The site on this putative Se/S carrier protein-like domain-containing protein, from the Cyanobacteriota/Melainabacteria group, posed a mixed chemical problem. It combined a helix bearing both greasy and basic side chains, a proline-rich stretch with few hydrogen bond donors, and a glycine-rich loop offering plenty of backbone. An 88-residue minibinder had to fit this uneven surface.

Target sequence: MGESVLHKDNNTVQMRTILTFPTLHQVLAAEKALRNNEPTKTAARPTPTPPGLGSAICGMSLELLEKENLPKVLECLAKSSLNPAGVHEV

Starting binder: SMMEIIKKKASPGNIRELLKEAEKMKKKLKKKKGKGGKKALKEFKKRFGPFYPDIDEVEKYPDDDEDLIRILIVMAESMIENAKALLQ

All structures and binding effects described here were inferred by computation, not observed in experiments. Each candidate was made from, and compared with, the baseline, meaning the best design up to that point. Target residues are always labelled as such, and all others belong to the binder.

## Candidate 1: M2Y, D54S

With M2Y and D54S, predicted binding was weaker. D54, in a loop, had hydrogen bonded to the backbone of target L24 and H25 at the start of a helix, where exposed amides suit a carboxylate. Serine lost those bonds and only grazed target L24. In helix 1, Y2 merely brushed target S55, A56 and I57. Losing the helix cap was a plausible cause, although the edits were not tested separately.

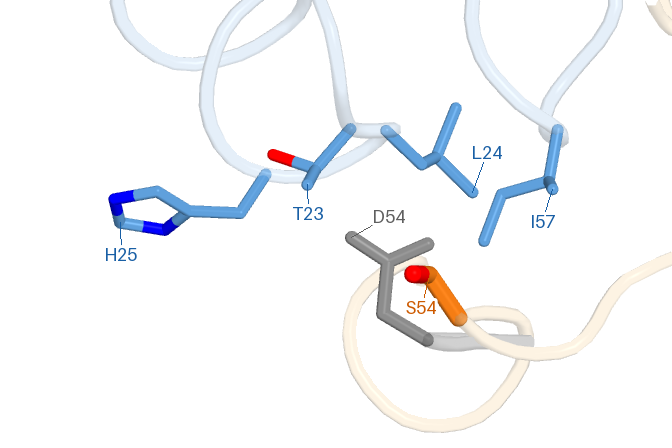
D54S beside target T23, L24, H25 and I57, with the old side chain gray, the new one orange and target residues blue. Dashes in these pictures mark polar contacts in a single prediction; the description keeps to bonds found in a majority of the models.

## Candidate 2: M2F, S78A

The design carrying M2F and S78A was predicted to bind more tightly. Where methionine had hardly reached target G59, F2 lay against target I57, C58 and G59 and made a main-chain hydrogen bond with target A56. I5 also gained contact with target I57.

In helix 5, A78 stayed against target P48 and exchanged serine's hydrogen bond to target G59 for simple packing. Glycine lets a flat ring or a methyl group approach closely, so either edit could have helped. Both entered the baseline.

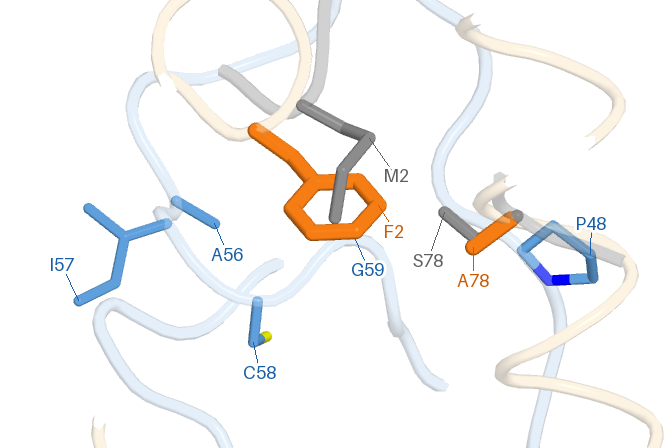
M2F and S78A with target P48, A56, I57, C58 and G59.

## Candidate 3: F2L, I5A

Computed binding went down with F2L and I5A. Of the ring's partners, leucine kept only target G59, while A5 no longer reached target I57. Both smaller side chains covered less of the target loop, and a new contact between S1 and target S55 apparently did not compensate.

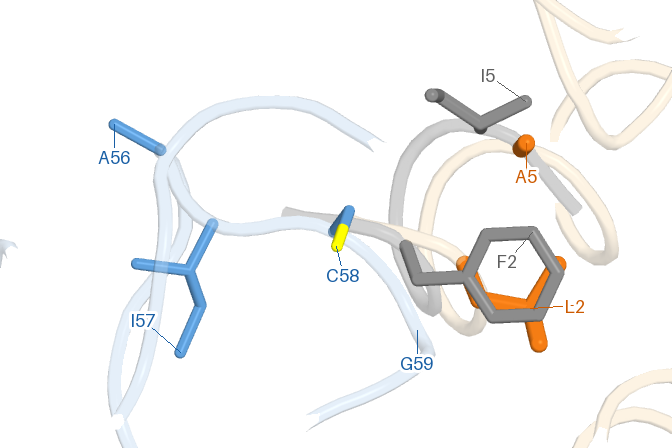
F2L and I5A beside target A56, I57, C58 and G59.

## Candidate 4: I5V, V58W, E77T

Together, I5V, V58W and E77T were predicted to be harmful. V5 still met target I57, W58 in helix 4 kept valine's partners, target L24 and L28, and T77 in helix 5 settled against target P48. E57, however, lost contact with target H25. The bulky indole may have disturbed its neighbour, but the contacts gave no clear explanation.

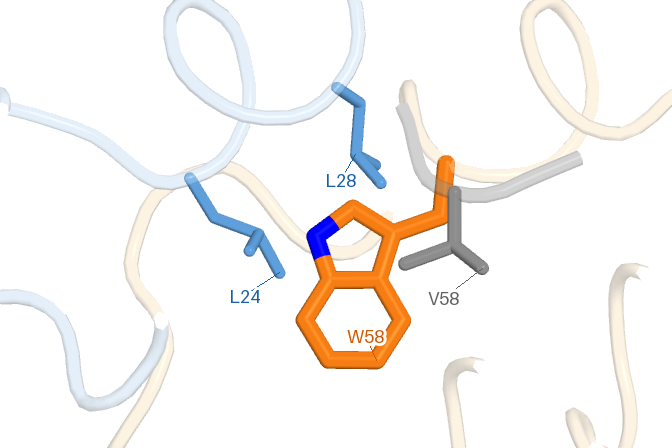
V58W beside target L24 and L28.

## Candidate 5: Y52H, Y61K, E77I

Y52H, Y61K and E77I made predicted binding much weaker. Y61, in helix 4, had spanned target L28, A29 and K32, whereas lysine reached only target L28 and brought positive charge to an already basic helix. H52 lost the loop tyrosine's faint contacts with target L24 and C58. I77 rested on target P48, but I71 left target P46. The missing ring at position 61 was a likely contributor.

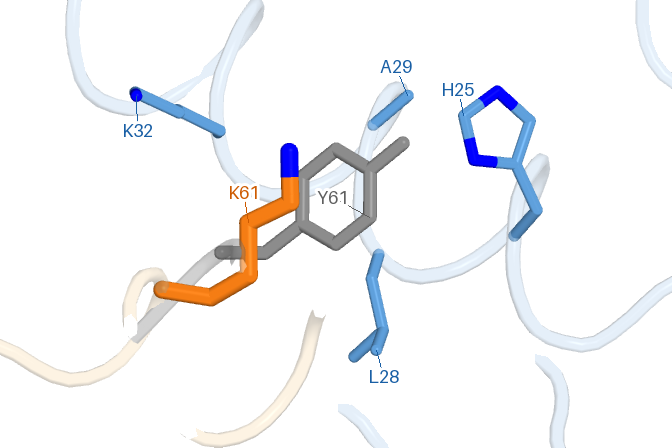
Y61K with target H25, L28, A29 and K32.

## Candidate 6: S1I, V58L, R70Q

The combination of S1I, V58L and R70Q was predicted to be strongly deleterious. The N-terminal isoleucine gained packing against target S55 and I57, but L58 lost target L28. In helix 5, Q70 gave up arginine's salt bridge to target E31 and its contact with target P46. That removed a like charge near target R35, yet the bridge from D63 to that same residue also vanished, as did the bond from D54 to target H25. The damage was too scattered to assign to one edit.

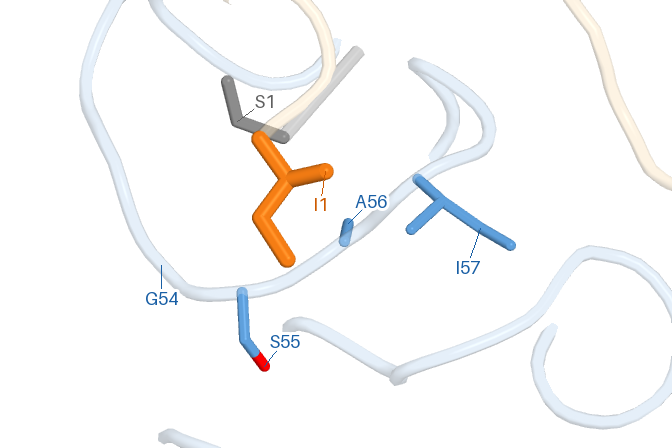
S1I beside target G54, S55, A56 and I57.

## Candidate 7: G13E, D64N, V74I

Computed binding went up with G13E, D64N and V74I. Only position 74, in helix 5, was in steady contact with the target. Isoleucine kept target P46, T47 and P48 while losing target M60, and its extra carbon may have fitted the proline rings better.

The N-terminus also rearranged. S1 met target G52 and formed a main-chain hydrogen bond with target G54, F2 moved its backbone bond from target A56 to target I57, and M3 and I5 lost contacts. No single edit could be credited, and all three were carried forward.

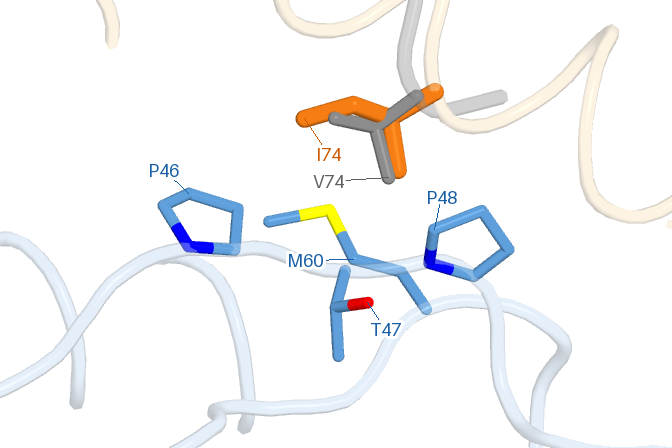
V74I with target P46, T47, P48 and M60.

## Candidate 8: R70Y, M75W, N82Y

With R70Y, M75W and N82Y, all in helix 5, the binder was predicted to bind far more weakly. It could not be placed reliably on the target, so the new contacts were unknown. Previously, R70 had skimmed target P46, M75 had touched target L24, and N82 had met target P51 while bonding to the backbone of target T49. Three large aromatics may have overcrowded this face.

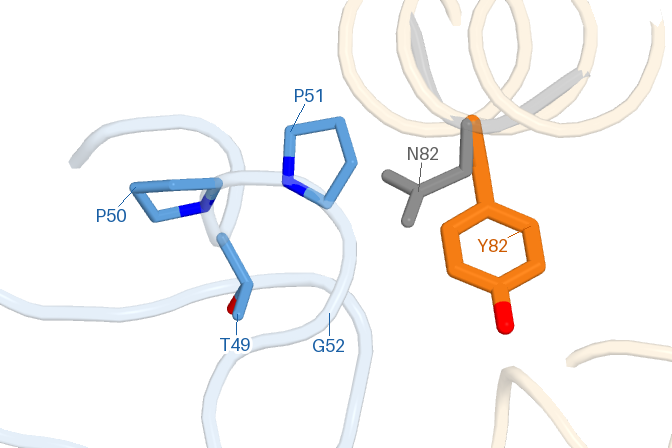
N82Y, with the variant laid onto the earlier design's pose, beside target T49, P50, P51 and G52.

## Candidate 9: F2L, K30E, E81M

F2L, K30E and E81M sent computed binding sharply down. Leucine again kept only target G59, losing target C58 and the backbone bond to target I57. The hydrogen bonds from S1 and N82 disappeared too. M81 in helix 5 reached target P51 as well as target P48, and position 30 stayed off the interface. As in candidate 3, a looser hold on the target loop was a reasonable suspect.

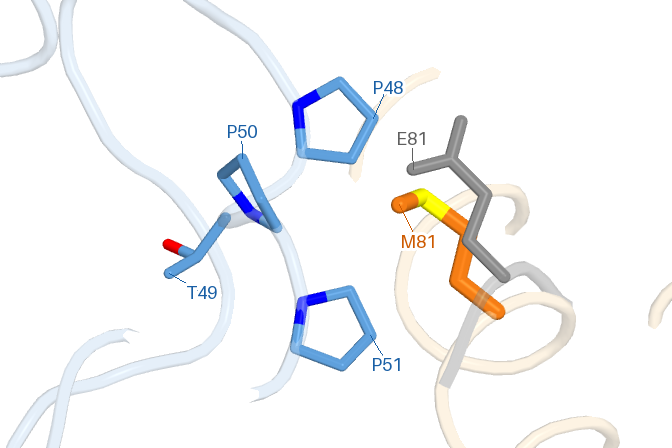
E81M beside target P48, T49, P50 and P51.

## Candidate 10: F51Y, R70K, M79L

F51Y, R70K and M79L were predicted to be neutral overall, leaving the baseline unchanged. Positions 51 and 79 had no lasting target contact before or after, and lysine lost only arginine's by now marginal touch on target P46. Elsewhere, M3 gained target P51 and F2 lost its backbone bond. These conservative changes outside the main contacts seemed to be tolerated.

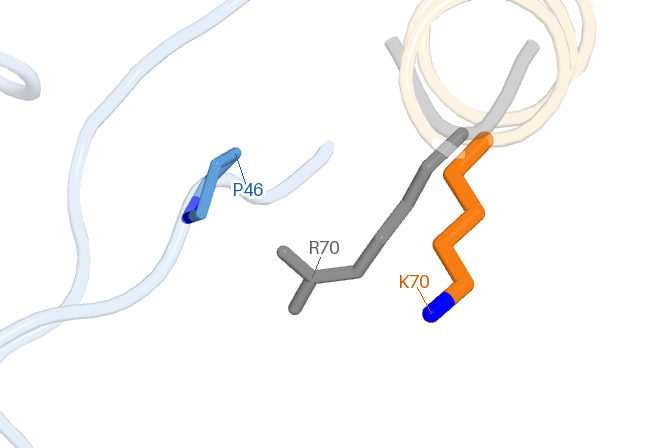
R70K near target P46.

## Candidate 11: P50K, L68M, M79L

Predicted binding was stronger with P50K, L68M and M79L, and all three joined the baseline. Neither position 50 in helix 3 nor positions 68 and 79 in helix 5 held a target contact before or after, and F2 lost its backbone bond to target I57. The contacts therefore did not explain the gain. Replacing a helical proline might have helped the binder's own fold, but that remained conjecture.

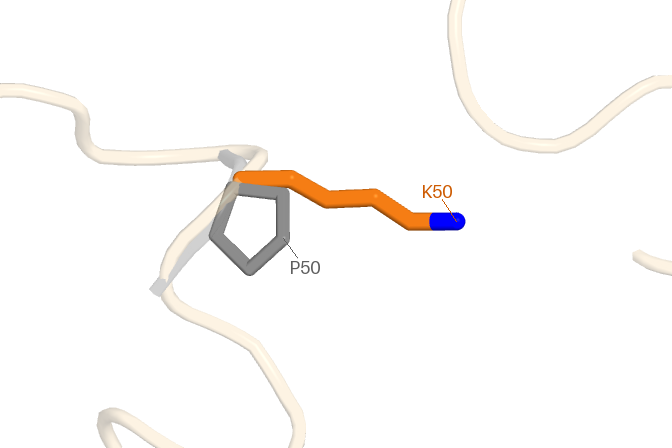
P50K, with no target residue close enough to be drawn.

## Candidate 12: F2N, I55L, Y61W

F2N, I55L and Y61W were predicted to be very harmful as a set. The small, polar N2 gave up target C58 and G59, and S1 lost its hold on the same loop. W61 met target L24 and L28 but lost tyrosine's hydrogen bond to target H25 and its contacts with target A29 and K32, suggesting that aromatic character alone was not enough there. Position 55 in helix 4 stayed at the fringe of target L24.

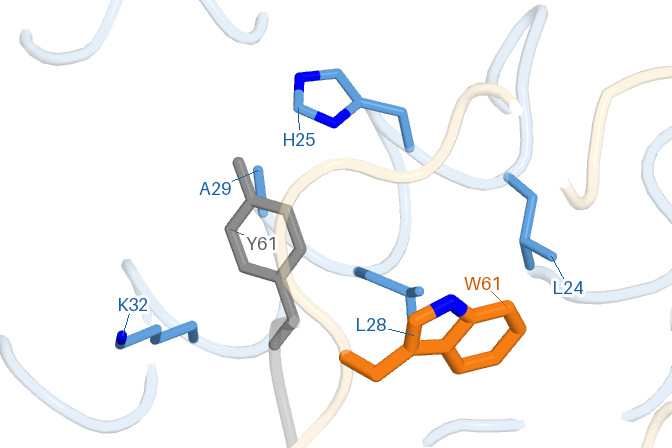
Y61W with target L24, H25, L28, A29 and K32.

## Candidate 13: I71K, I74L, E77F

After I71K, I74L and E77F, computed binding fell steeply. I71 had sat among target L28, P46 and M60, a nonpolar patch ill suited to a charge, and lysine kept only target L28. The binder shifted, with L74 exchanging target T47 and P48 for target L28 and E31, and F77 meeting target P46 instead of target P48. A new salt bridge from D67 to target K32 apparently could not make up for unseating helix 5.

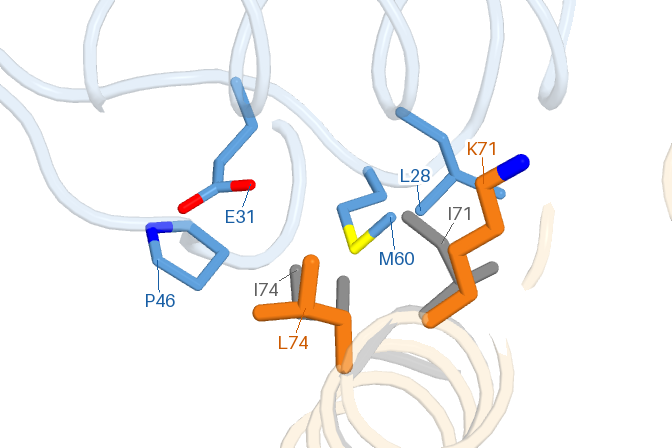
I74L and I71K, with the old binder laid onto the new pose, beside target L28, E31, P46 and M60.

## Candidate 14: S1P, F2Y, A85R

The variant with S1P, F2Y and A85R was predicted to bind much more weakly. P1 lay against target S55 and A56, losing serine's contact with target G52 and its bond to target G54. Y2 retained target C58 and G59, while R85 in helix 5 kept target P51 and added a bond to the backbone of target T49. Farther away, E57 lost its bond to target H25 and I71 left target M60. Proline's constrained backbone or tyrosine's added hydroxyl may have altered how the binder sat.

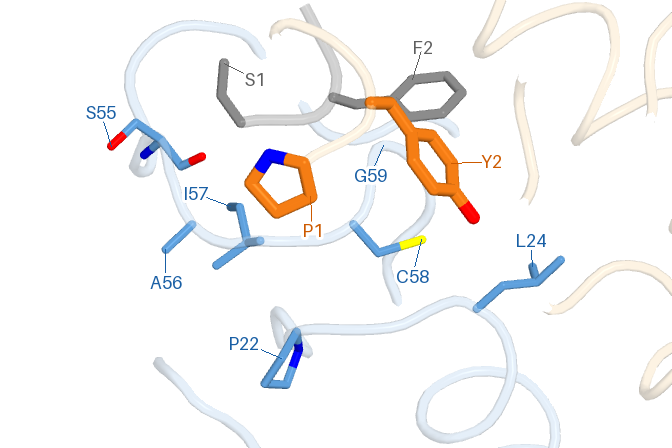
S1P and F2Y, with the old binder laid onto the new pose, near target S55, A56, I57, C58 and G59.

## Candidate 15: Y61E, E77Y, E81Y

Y61E, E77Y and E81Y were together predicted to be highly deleterious. The contacts explained this poorly. E61 still hydrogen bonded to target H25 and added a salt bridge to target K32, both new tyrosines kept target P48, and Y81 also reached target P51. However, the ring's packing against target H25 was gone, S1 released the target loop, and Y52 lost target G59. Extra salt bridges did not guarantee a better prediction.

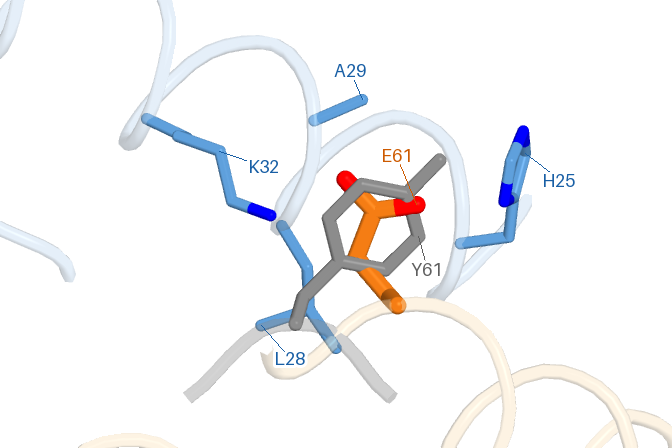
Y61E beside target H25, L28, A29 and K32.

## Candidate 16: F2H, Y61N

Predicted binding was far weaker with F2H and Y61N. H2 retained only target G59, and N61 only target L28, without the hydrogen bond to target H25. S1 again let go of the target loop. The smaller, more polar side chains probably covered too little of the two patches, though their separate costs were unknown.

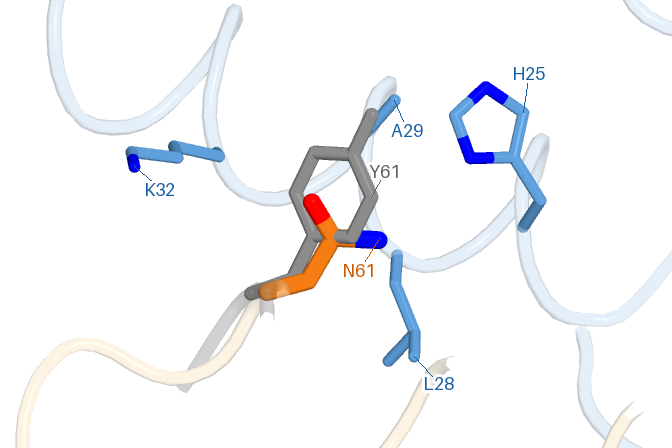
Y61N with target H25, L28, A29 and K32.

## The resulting design

Candidate 11 was the best overall and was predicted to bind far more tightly than the starting binder. It carried M2F, G13E, P50K, D64N, L68M, V74I, S78A and M79L.

Final binder: SFMEIIKKKASPENIRELLKEAEKMKKKLKKKKGKGGKKALKEFKKRFGKFYPDIDEVEKYPDNDEDMIRILIIMAEALIENAKALLQ

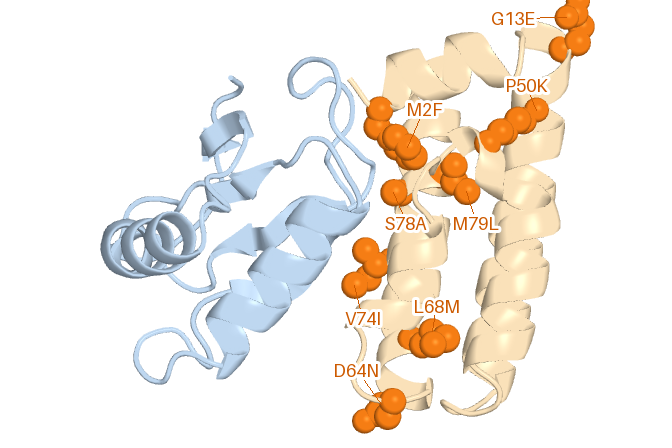
The whole final complex, with the target pale blue, the binder pale orange and side chains that differ from the start as orange spheres.

## What the target wanted

Because edits always came in groups, preferences at single positions were inferences. Against the target helix, the predictions favored an aspartate at binder position 54 to cap the backbone of target L24 and H25, and a tyrosine at 61 to combine broad packing with a hydrogen bond to target H25. Around them, Y52 and M75 covered target L24, E57 bonded to target H25, and D63 paired with target R35.

Along the target's proline-rich stretch, they favored isoleucines at binder positions 71 and 74 and a small alanine at 78, with N82 bonding to the backbone of target T49. At the glycine-rich loop, they favored serine at binder position 1 and phenylalanine at 2, lying against target C58 and G59.

The changes to avoid were those found in candidates with weaker predicted binding: replacing F2 or Y61, even with other aromatics, removing the D54 cap, putting a charge at position 71, or loading the contact face of helix 5 with large rings.